# A three-helix minibinder against a DUF5063 protein

The starting design is a 63-residue minibinder whose three helices rest on a mostly helical surface of the DUF5063 domain-containing protein from Porphyromonas macacae. All structures and outcomes described here are computed, and none has been tested experimentally.

Target sequence: MKRKENSSAGFMGKEIIEFATVGVNFAAMMEQASDFTPSEFVSRLTRILGLLYVKTALLPAYEYDPENYVEDYVDEDTYNLLMGKVSSLLGNYNTFLTATHNDMQYSDAPIAANIAEYLADVYQNVVNLLGIIREENEMALLSAIGRCRHYFAEYWGEHLLAALTALHRIEYSSEAMEHLDNEQNDIIPESLI

Starting design: MTRPQRAFRRLVKFLAAAELGAESVSDDLSDDELEELAILYLDQLFGGDGEDEFNIFKKFMLS

Structure prediction before any mutation:
Amino acid sequence: MKRKENSSAGFMGKEIIEFATVGVNFAAMMEQASDFTPSEFVSRLTRILGLLYVKTALLPAYEYDPENYVEDYVDEDTYNLLMGKVSSLLGNYNTFLTATHNDMQYSDAPIAANIAEYLADVYQNVVNLLGIIREENEMALLSAIGRCRHYFAEYWGEHLLAALTALHRIEYSSEAMEHLDNEQNDIIPESLI
Amino acid sequence: MTRPQRAFRRLVKFLAAAELGAESVSDDLSDDELEELAILYLDQLFGGDGEDEFNIFKKFMLS
């Protein structure tokens, strides 16, 4: 288990730089979502999300101290804008059902979730770290990594995996991919229900 | 160079060094040579499209 790179060539080791390159490309896809065809967006994003999960997990395990101020770079307007862009691109494929455990014969309803919302959560956490990386503020960087990893474990790592699972199912359904690009994205194939 | 340009150049040097399997790159390499090596590294990391990925990264860092 790594705590730090032995190299001190600047404060940014290999793991941080690799996170930044993958994270920036993910952020760019979210920001430029309307520039993709829906099928291209799905196909590229599944590969990037896999890389992002690994690179986040490989970040140094710095302690999160909530008393240390760390600047935020994603405000509510940006979060909502990007969620809307992705939702529009995916149409009816934006919604997926999660399995829920119910111990009762009468409460077996699945829970609806949104790919765009989960991706916006990932975006917010990734970009809040990228902003610190870009500024090269060493003290803030340790705290920002700690915060980023803390919330990755708490919620957005799971949101990343759930969105990836939903996108995987779309990508590997030729019916869904065809419907998505032919402006028939409001018709969901039975295999995805 | 401006501060964003220095930061970007340092990160490009890191990517170039990673491509070469080294901790650092020679000071004799031009910026074009460093970028070419960084693109090759990103191509390996992303499984293709390294030039596109590099240009996205460059735009972010220099914005």

The binder's first helix lays Leu11, Phe14 and Leu15 around target Ile17 and Thr21, while its Arg3 and Arg10 form salt bridges with target Glu135 and Glu136. The second helix contributes Tyr41, Leu42 and Phe46, and the third sets Phe57 and Phe60 against target Val24. Each trial makes one substitution in the template, the best binder design so far, and is judged against it.

## 1. Position 57

Methionine in place of Phe57 leaves predicted binding about the same, and the template stands. The flexible chain keeps the ring's contact with target Val24 but loses Thr21. The pose also shifts, bringing binder Leu45 onto target Thr21, which may compensate.

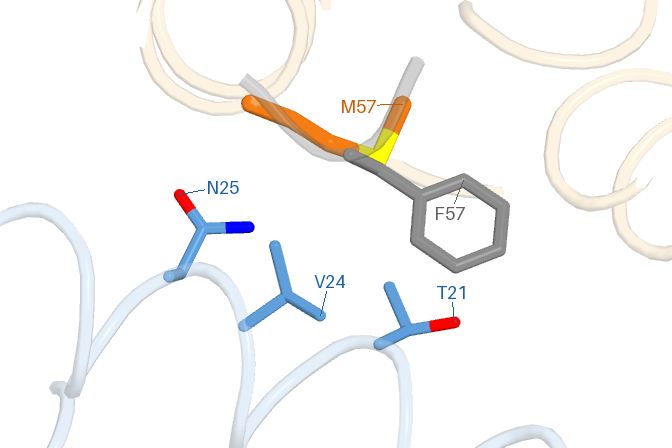
Methionine (orange) in place of binder Phe57 (gray), with target Thr21, Val24 and Asn25 (blue). Here and below, any dashes link polar atoms that lie close in one sampled model; a bond that most other predictions lack is treated as absent in the text.

## 2. Position 11

With phenylalanine in place of Leu11, the predicted effect is neutral. The ring still meets target Ile17 and extends to Met12 and Ile133, but the wider coverage brings no clear advantage, so leucine stays.

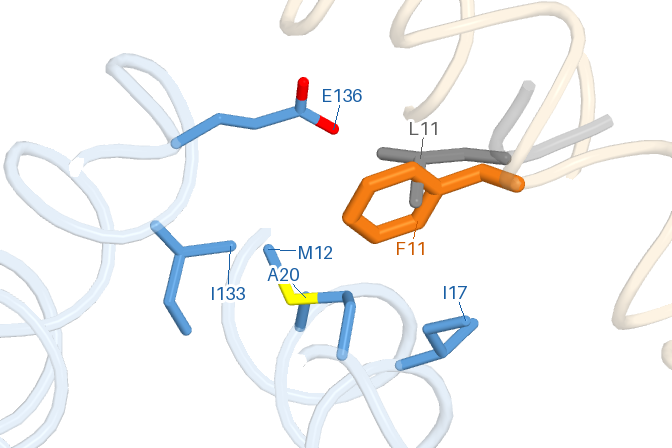
Phenylalanine in place of binder Leu11, with target Met12, Ile17 and Ile133.

## 3. Position 56

Threonine in place of Ile56 makes little difference to the modelled interaction and is not adopted. Isoleucine lies against target Asn25, while the smaller, more polar threonine touches both Asn25 and Val24. A fully hydrophobic side chain seems unnecessary here.

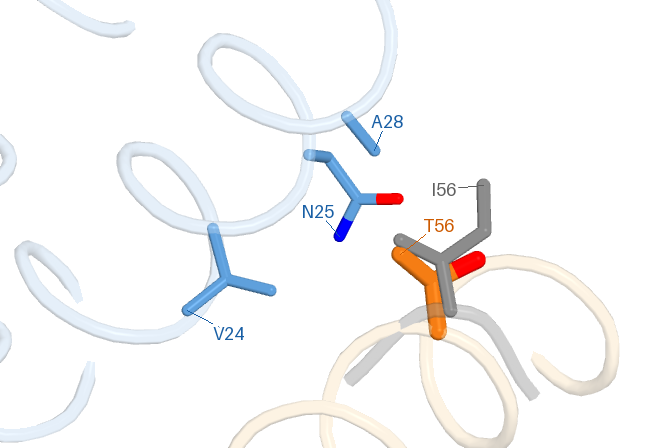
Threonine in place of binder Ile56, with target Val24, Asn25 and Ala28.

## 4. Position 60

Leucine in place of Phe60 gives a poorer predicted binder and is set aside. The phenyl ring spans target Val24, Leu130 and Arg134, a surface that leucine may be too small to cover. The variant cannot be placed reliably on the target, so its contacts are unknown.

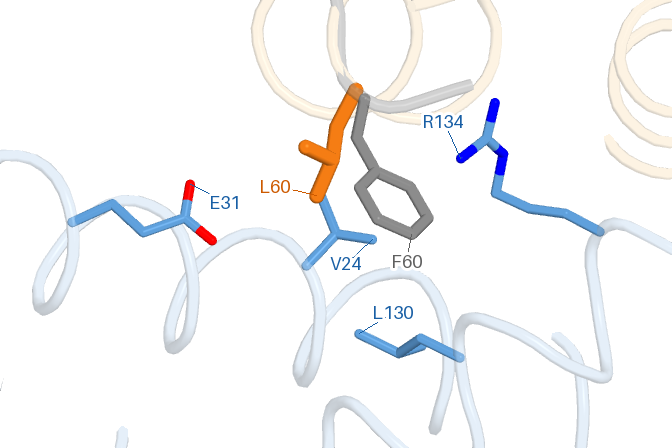
Leucine in place of binder Phe60, with target Val24, Leu130 and Arg134.

## 5. Position 61

Aspartate in place of Met61 is computed to be unfavorable, and methionine remains. Methionine rests against target Arg134. Although a carboxylate could in principle pair with arginine, no dependable binding arrangement emerges, suggesting that the long nonpolar chain is worth more here than an opposite charge.

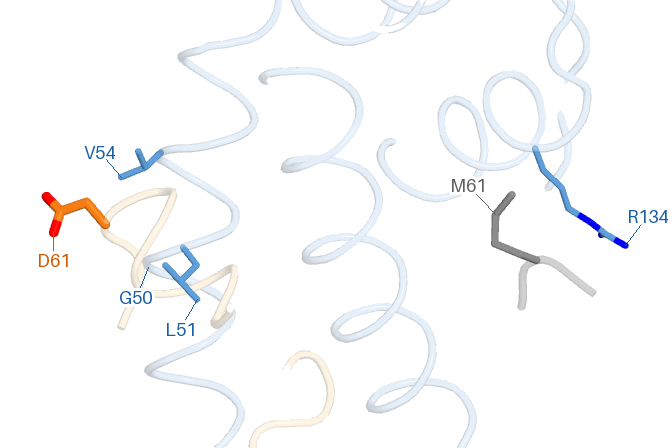
Aspartate in place of binder Met61, laid onto the template's pose, with target Leu51, Val54 and Arg134.

## 6. Position 7

With histidine in place of Ala7, the modelled interface improves greatly. Alanine only touches target Glu136, whereas histidine keeps that contact and hydrogen-bonds to the backbone of target Ile133, plausibly anchoring the first helix. Among other adjustments, binder Arg3 gains a salt bridge to target Glu136, and binder Glu53 a backbone hydrogen bond with target Asn25. This variant becomes the template.

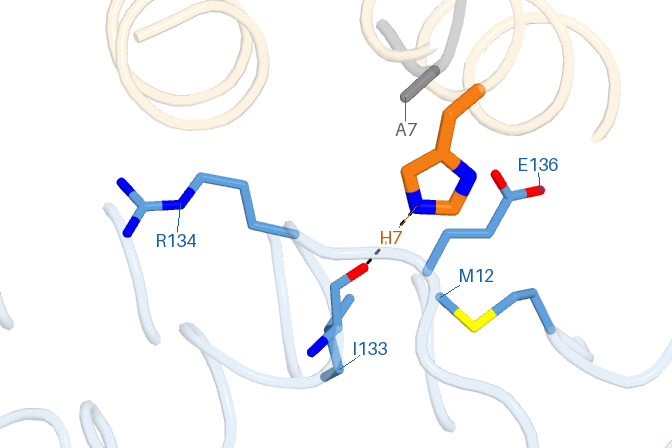
Histidine in place of binder Ala7, with target Ile133, Arg134 and Glu136.

## 7. Position 11

Tryptophan in place of Leu11 makes the modelled interaction much weaker and is discarded. The indole retains target Ile17 but exchanges Met12 for Ala20 and Ile133. The bonds just gained by binder His7, Arg3 and Glu53 all disappear, as though the bulky ring disturbs the binder's seating.

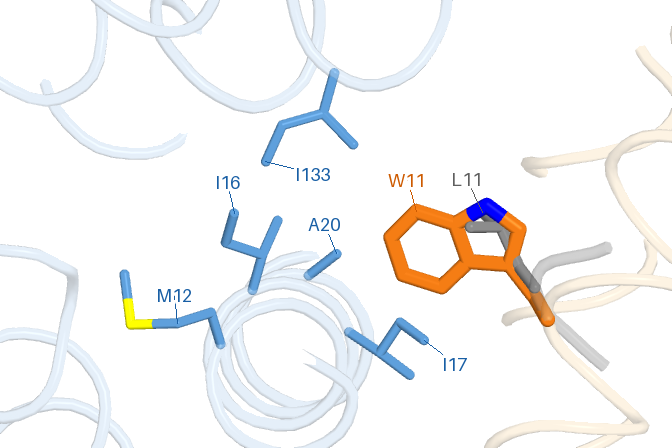
Tryptophan in place of binder Leu11, with target Met12, Ile17, Ala20 and Ile133.

## 8. Position 57

The predicted effect of tyrosine in place of Phe57 is strongly negative. In the template, phenylalanine covers target Ala20, Thr21 and Val24. Tyrosine loses the last of these, and the backbone hydrogen bond between binder Glu53 and target Asn25 also goes. The added hydroxyl probably fits poorly on this largely nonpolar patch, and phenylalanine is kept.

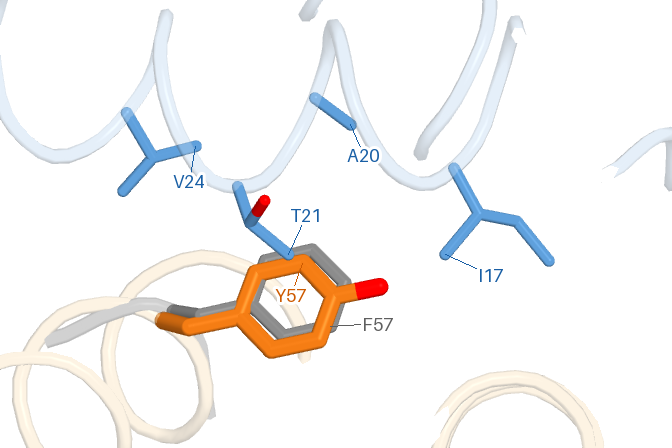
Tyrosine in place of binder Phe57, with target Ala20, Thr21 and Val24.

## 9. Position 53

Arginine in place of Glu53 yields a better predicted binder and is carried forward alongside His7. Both residues lie against target Asn25 and make a backbone hydrogen bond with it, so the contacts do not explain the benefit of reversing the charge.

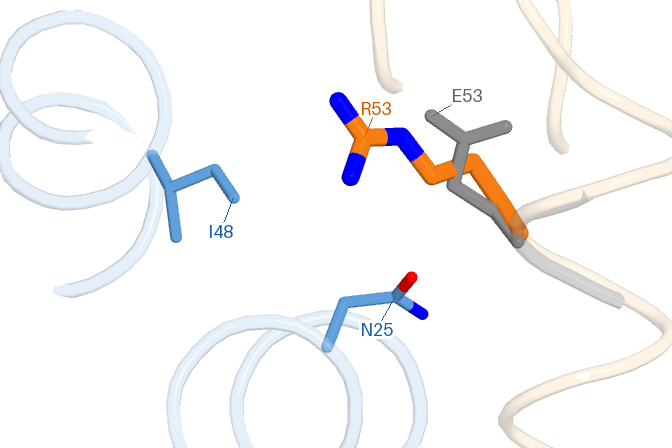
Arginine in place of binder Glu53, with target Asn25 and Ile48.

## 10. Position 56

Threonine in place of Ile56, now on the updated template, is computed to be neutral. Either branched side chain touches target Val24 and Asn25, which fits their similar performance. Isoleucine stays.

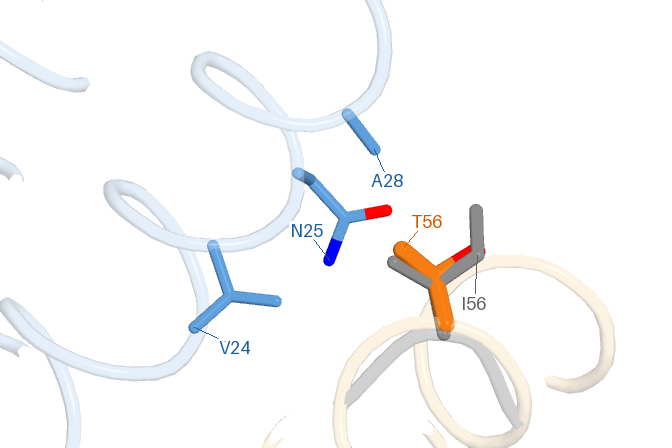
Threonine in place of binder Ile56, with target Val24, Asn25 and Ala28.

## 11. Position 15

With glutamine in place of Leu15, the modelled interface deteriorates sharply, and the template is unchanged. Leucine packs against target Ile17 and Thr21, while glutamine offers only a hydrogen bond to Thr21. That bond apparently cannot repay the lost hydrophobic contact and the cost of stripping water from an amide.

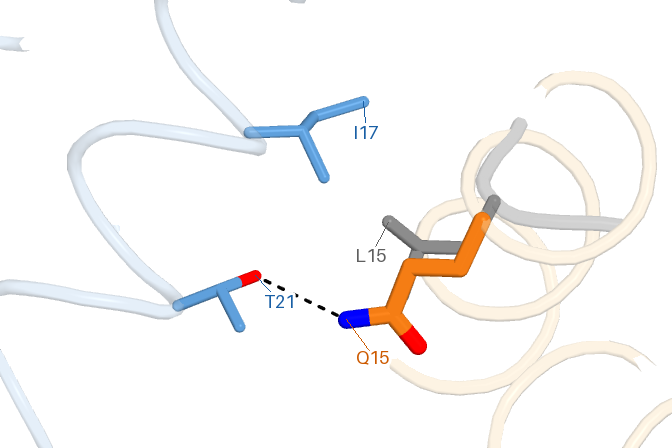
Glutamine in place of binder Leu15, with target Ile17 and Thr21.

## 12. Position 45

Tyrosine in place of Leu45 is computed to be highly unfavorable and is dropped. This second-helix leucine touches target Leu51, whereas tyrosine meets Val22 and Lys55, hydrogen-bonding to the lysine. The large polar ring may fit less comfortably, though the contacts alone do not account for so large a penalty.

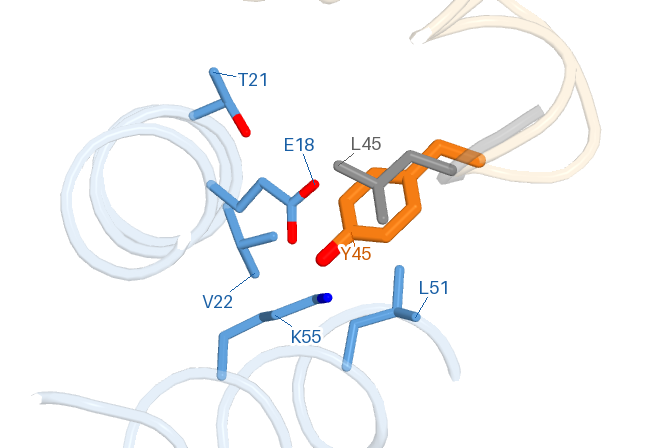
Tyrosine in place of binder Leu45, with target Val22, Leu51 and Lys55.

## 13. Position 14

Valine in place of Phe14 makes the modelled interaction stronger and joins the template. The ring touches only target Ile17 at this stage, while valine meets both Ile17 and Lys14. The smaller side chain may let the first helix settle more favorably, even though binder Leu15 loses contact with target Thr21.

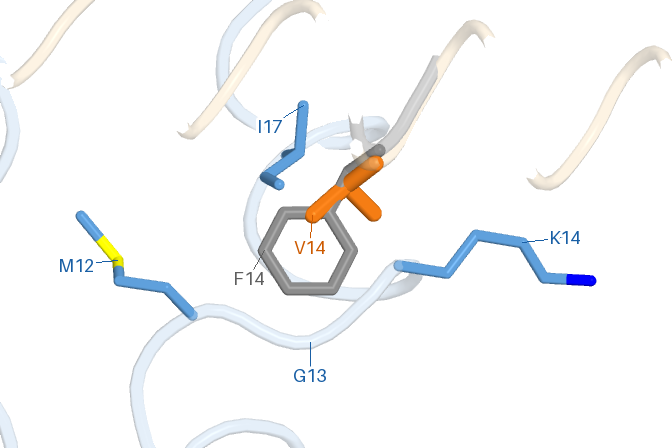
Valine in place of binder Phe14, with target Lys14 and Ile17.

## 14. Position 15

Alanine in place of Leu15 has a negative predicted effect, so leucine remains. The methyl group scarcely reaches target Ile17, which leucine covers. Binder Val14 also parts from target Lys14, and binder Phe57 from target Val24. Together with the glutamine result, this suggests a need for both length and nonpolar character.

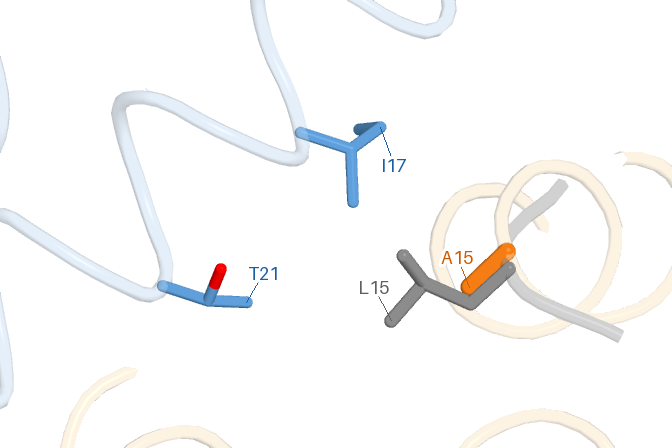
Alanine in place of binder Leu15, with target Ile17 and Thr21.

## 15. Position 11

Methionine in place of Leu11 gives a comparable predicted binder and is not retained. It reproduces leucine's contacts with target Met12 and Ile17, and binder Arg3 adds a hydrogen bond to the backbone of target Glu136. The site seems to accept several hydrophobic shapes smaller than tryptophan.

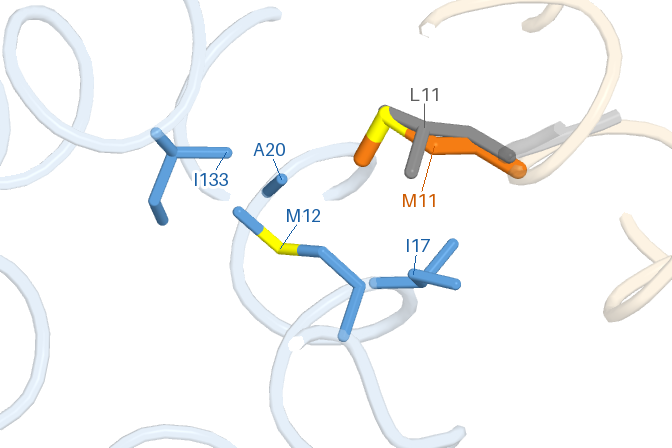
Methionine in place of binder Leu11, with target Met12, Ile17 and Ile133.

## 16. Position 60

With tyrosine in place of Phe60, predicted binding holds steady and the template stands. The ring preserves contacts with target Val24, Leu130 and Arg134, and adds hydrogen bonds to the backbone of Leu130 and Gly131. Unlike at binder position 57, the hydroxyl finds partners, which may just offset its removal from water.

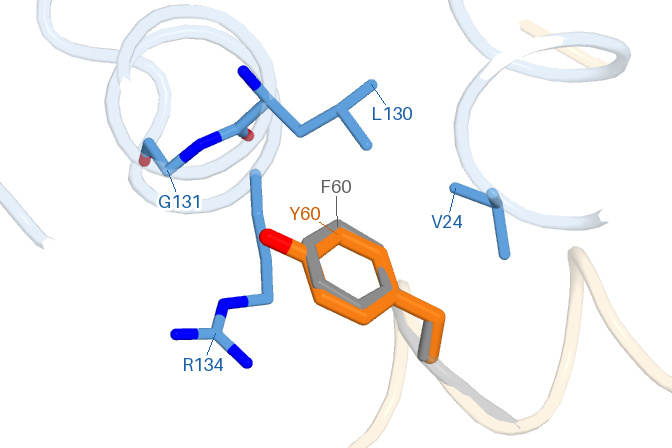
Tyrosine in place of binder Phe60, with target Val24, Leu130, Gly131 and Arg134.

## 17. Position 56

Phenylalanine in place of Ile56 has no clear predicted effect and is not adopted. The ring keeps target Asn25 and trades Val24 for Ala28 and Gln32, while binder Phe57 also loses target Val24. The gains and losses appear to cancel.

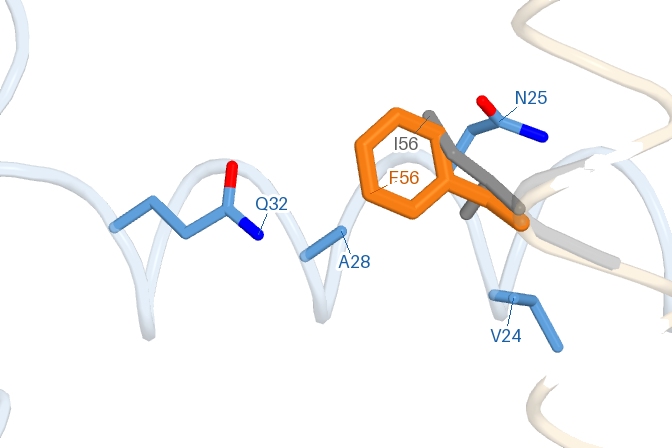
Phenylalanine in place of binder Ile56, with target Val24, Asn25, Ala28 and Gln32.

## What this target wants from a binder

The best design carries histidine in place of Ala7, valine in place of Phe14 and arginine in place of Glu53. It is a far better predicted binder than the starting design, and its interface is modelled with confidence.

Final design: MTRPQRHFRRLVKVLAAAELGAESVSDDLSDDELEELAILYLDQLFGGDGEDRFNIFKKFMLS

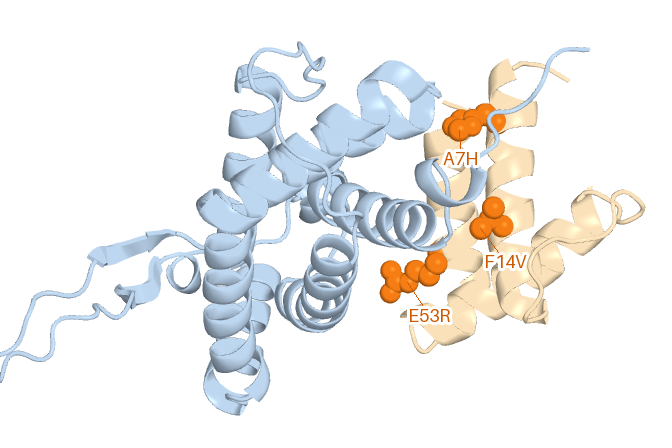
The final complex, with the target pale blue, the binder pale orange and the substituted side chains His7, Val14 and Arg53 as orange spheres.

The predictions favor a hydrophobic center. Binder Leu11, Val14 and Leu15 gather around target Ile17, binder Leu42 and Phe46 meet target Thr21, and binder Phe57 and Phe60 cover target Val24. Within the binder, position 14 does better with valine than phenylalanine, position 15 favors a sizable aliphatic chain, position 60 an aromatic ring, and position 61 methionine over aspartate. Position 56 tolerates varied size and polarity.

Around this center, the models favor histidine at binder position 7, bonded to the backbone of target Ile133, and arginine at position 53, beside target Asn25. Binder Arg3 and Arg10 pair with target Glu136, and binder Tyr41 bonds to target Glu18, although no trial tests their worth.

The largest predicted penalties argue against tryptophan at binder position 11, glutamine at 15 and tyrosine at 45 or 57. An added hydrogen bond is no guarantee of a gain: in these models, the one that accompanies an improvement also leaves the residue's existing packing intact.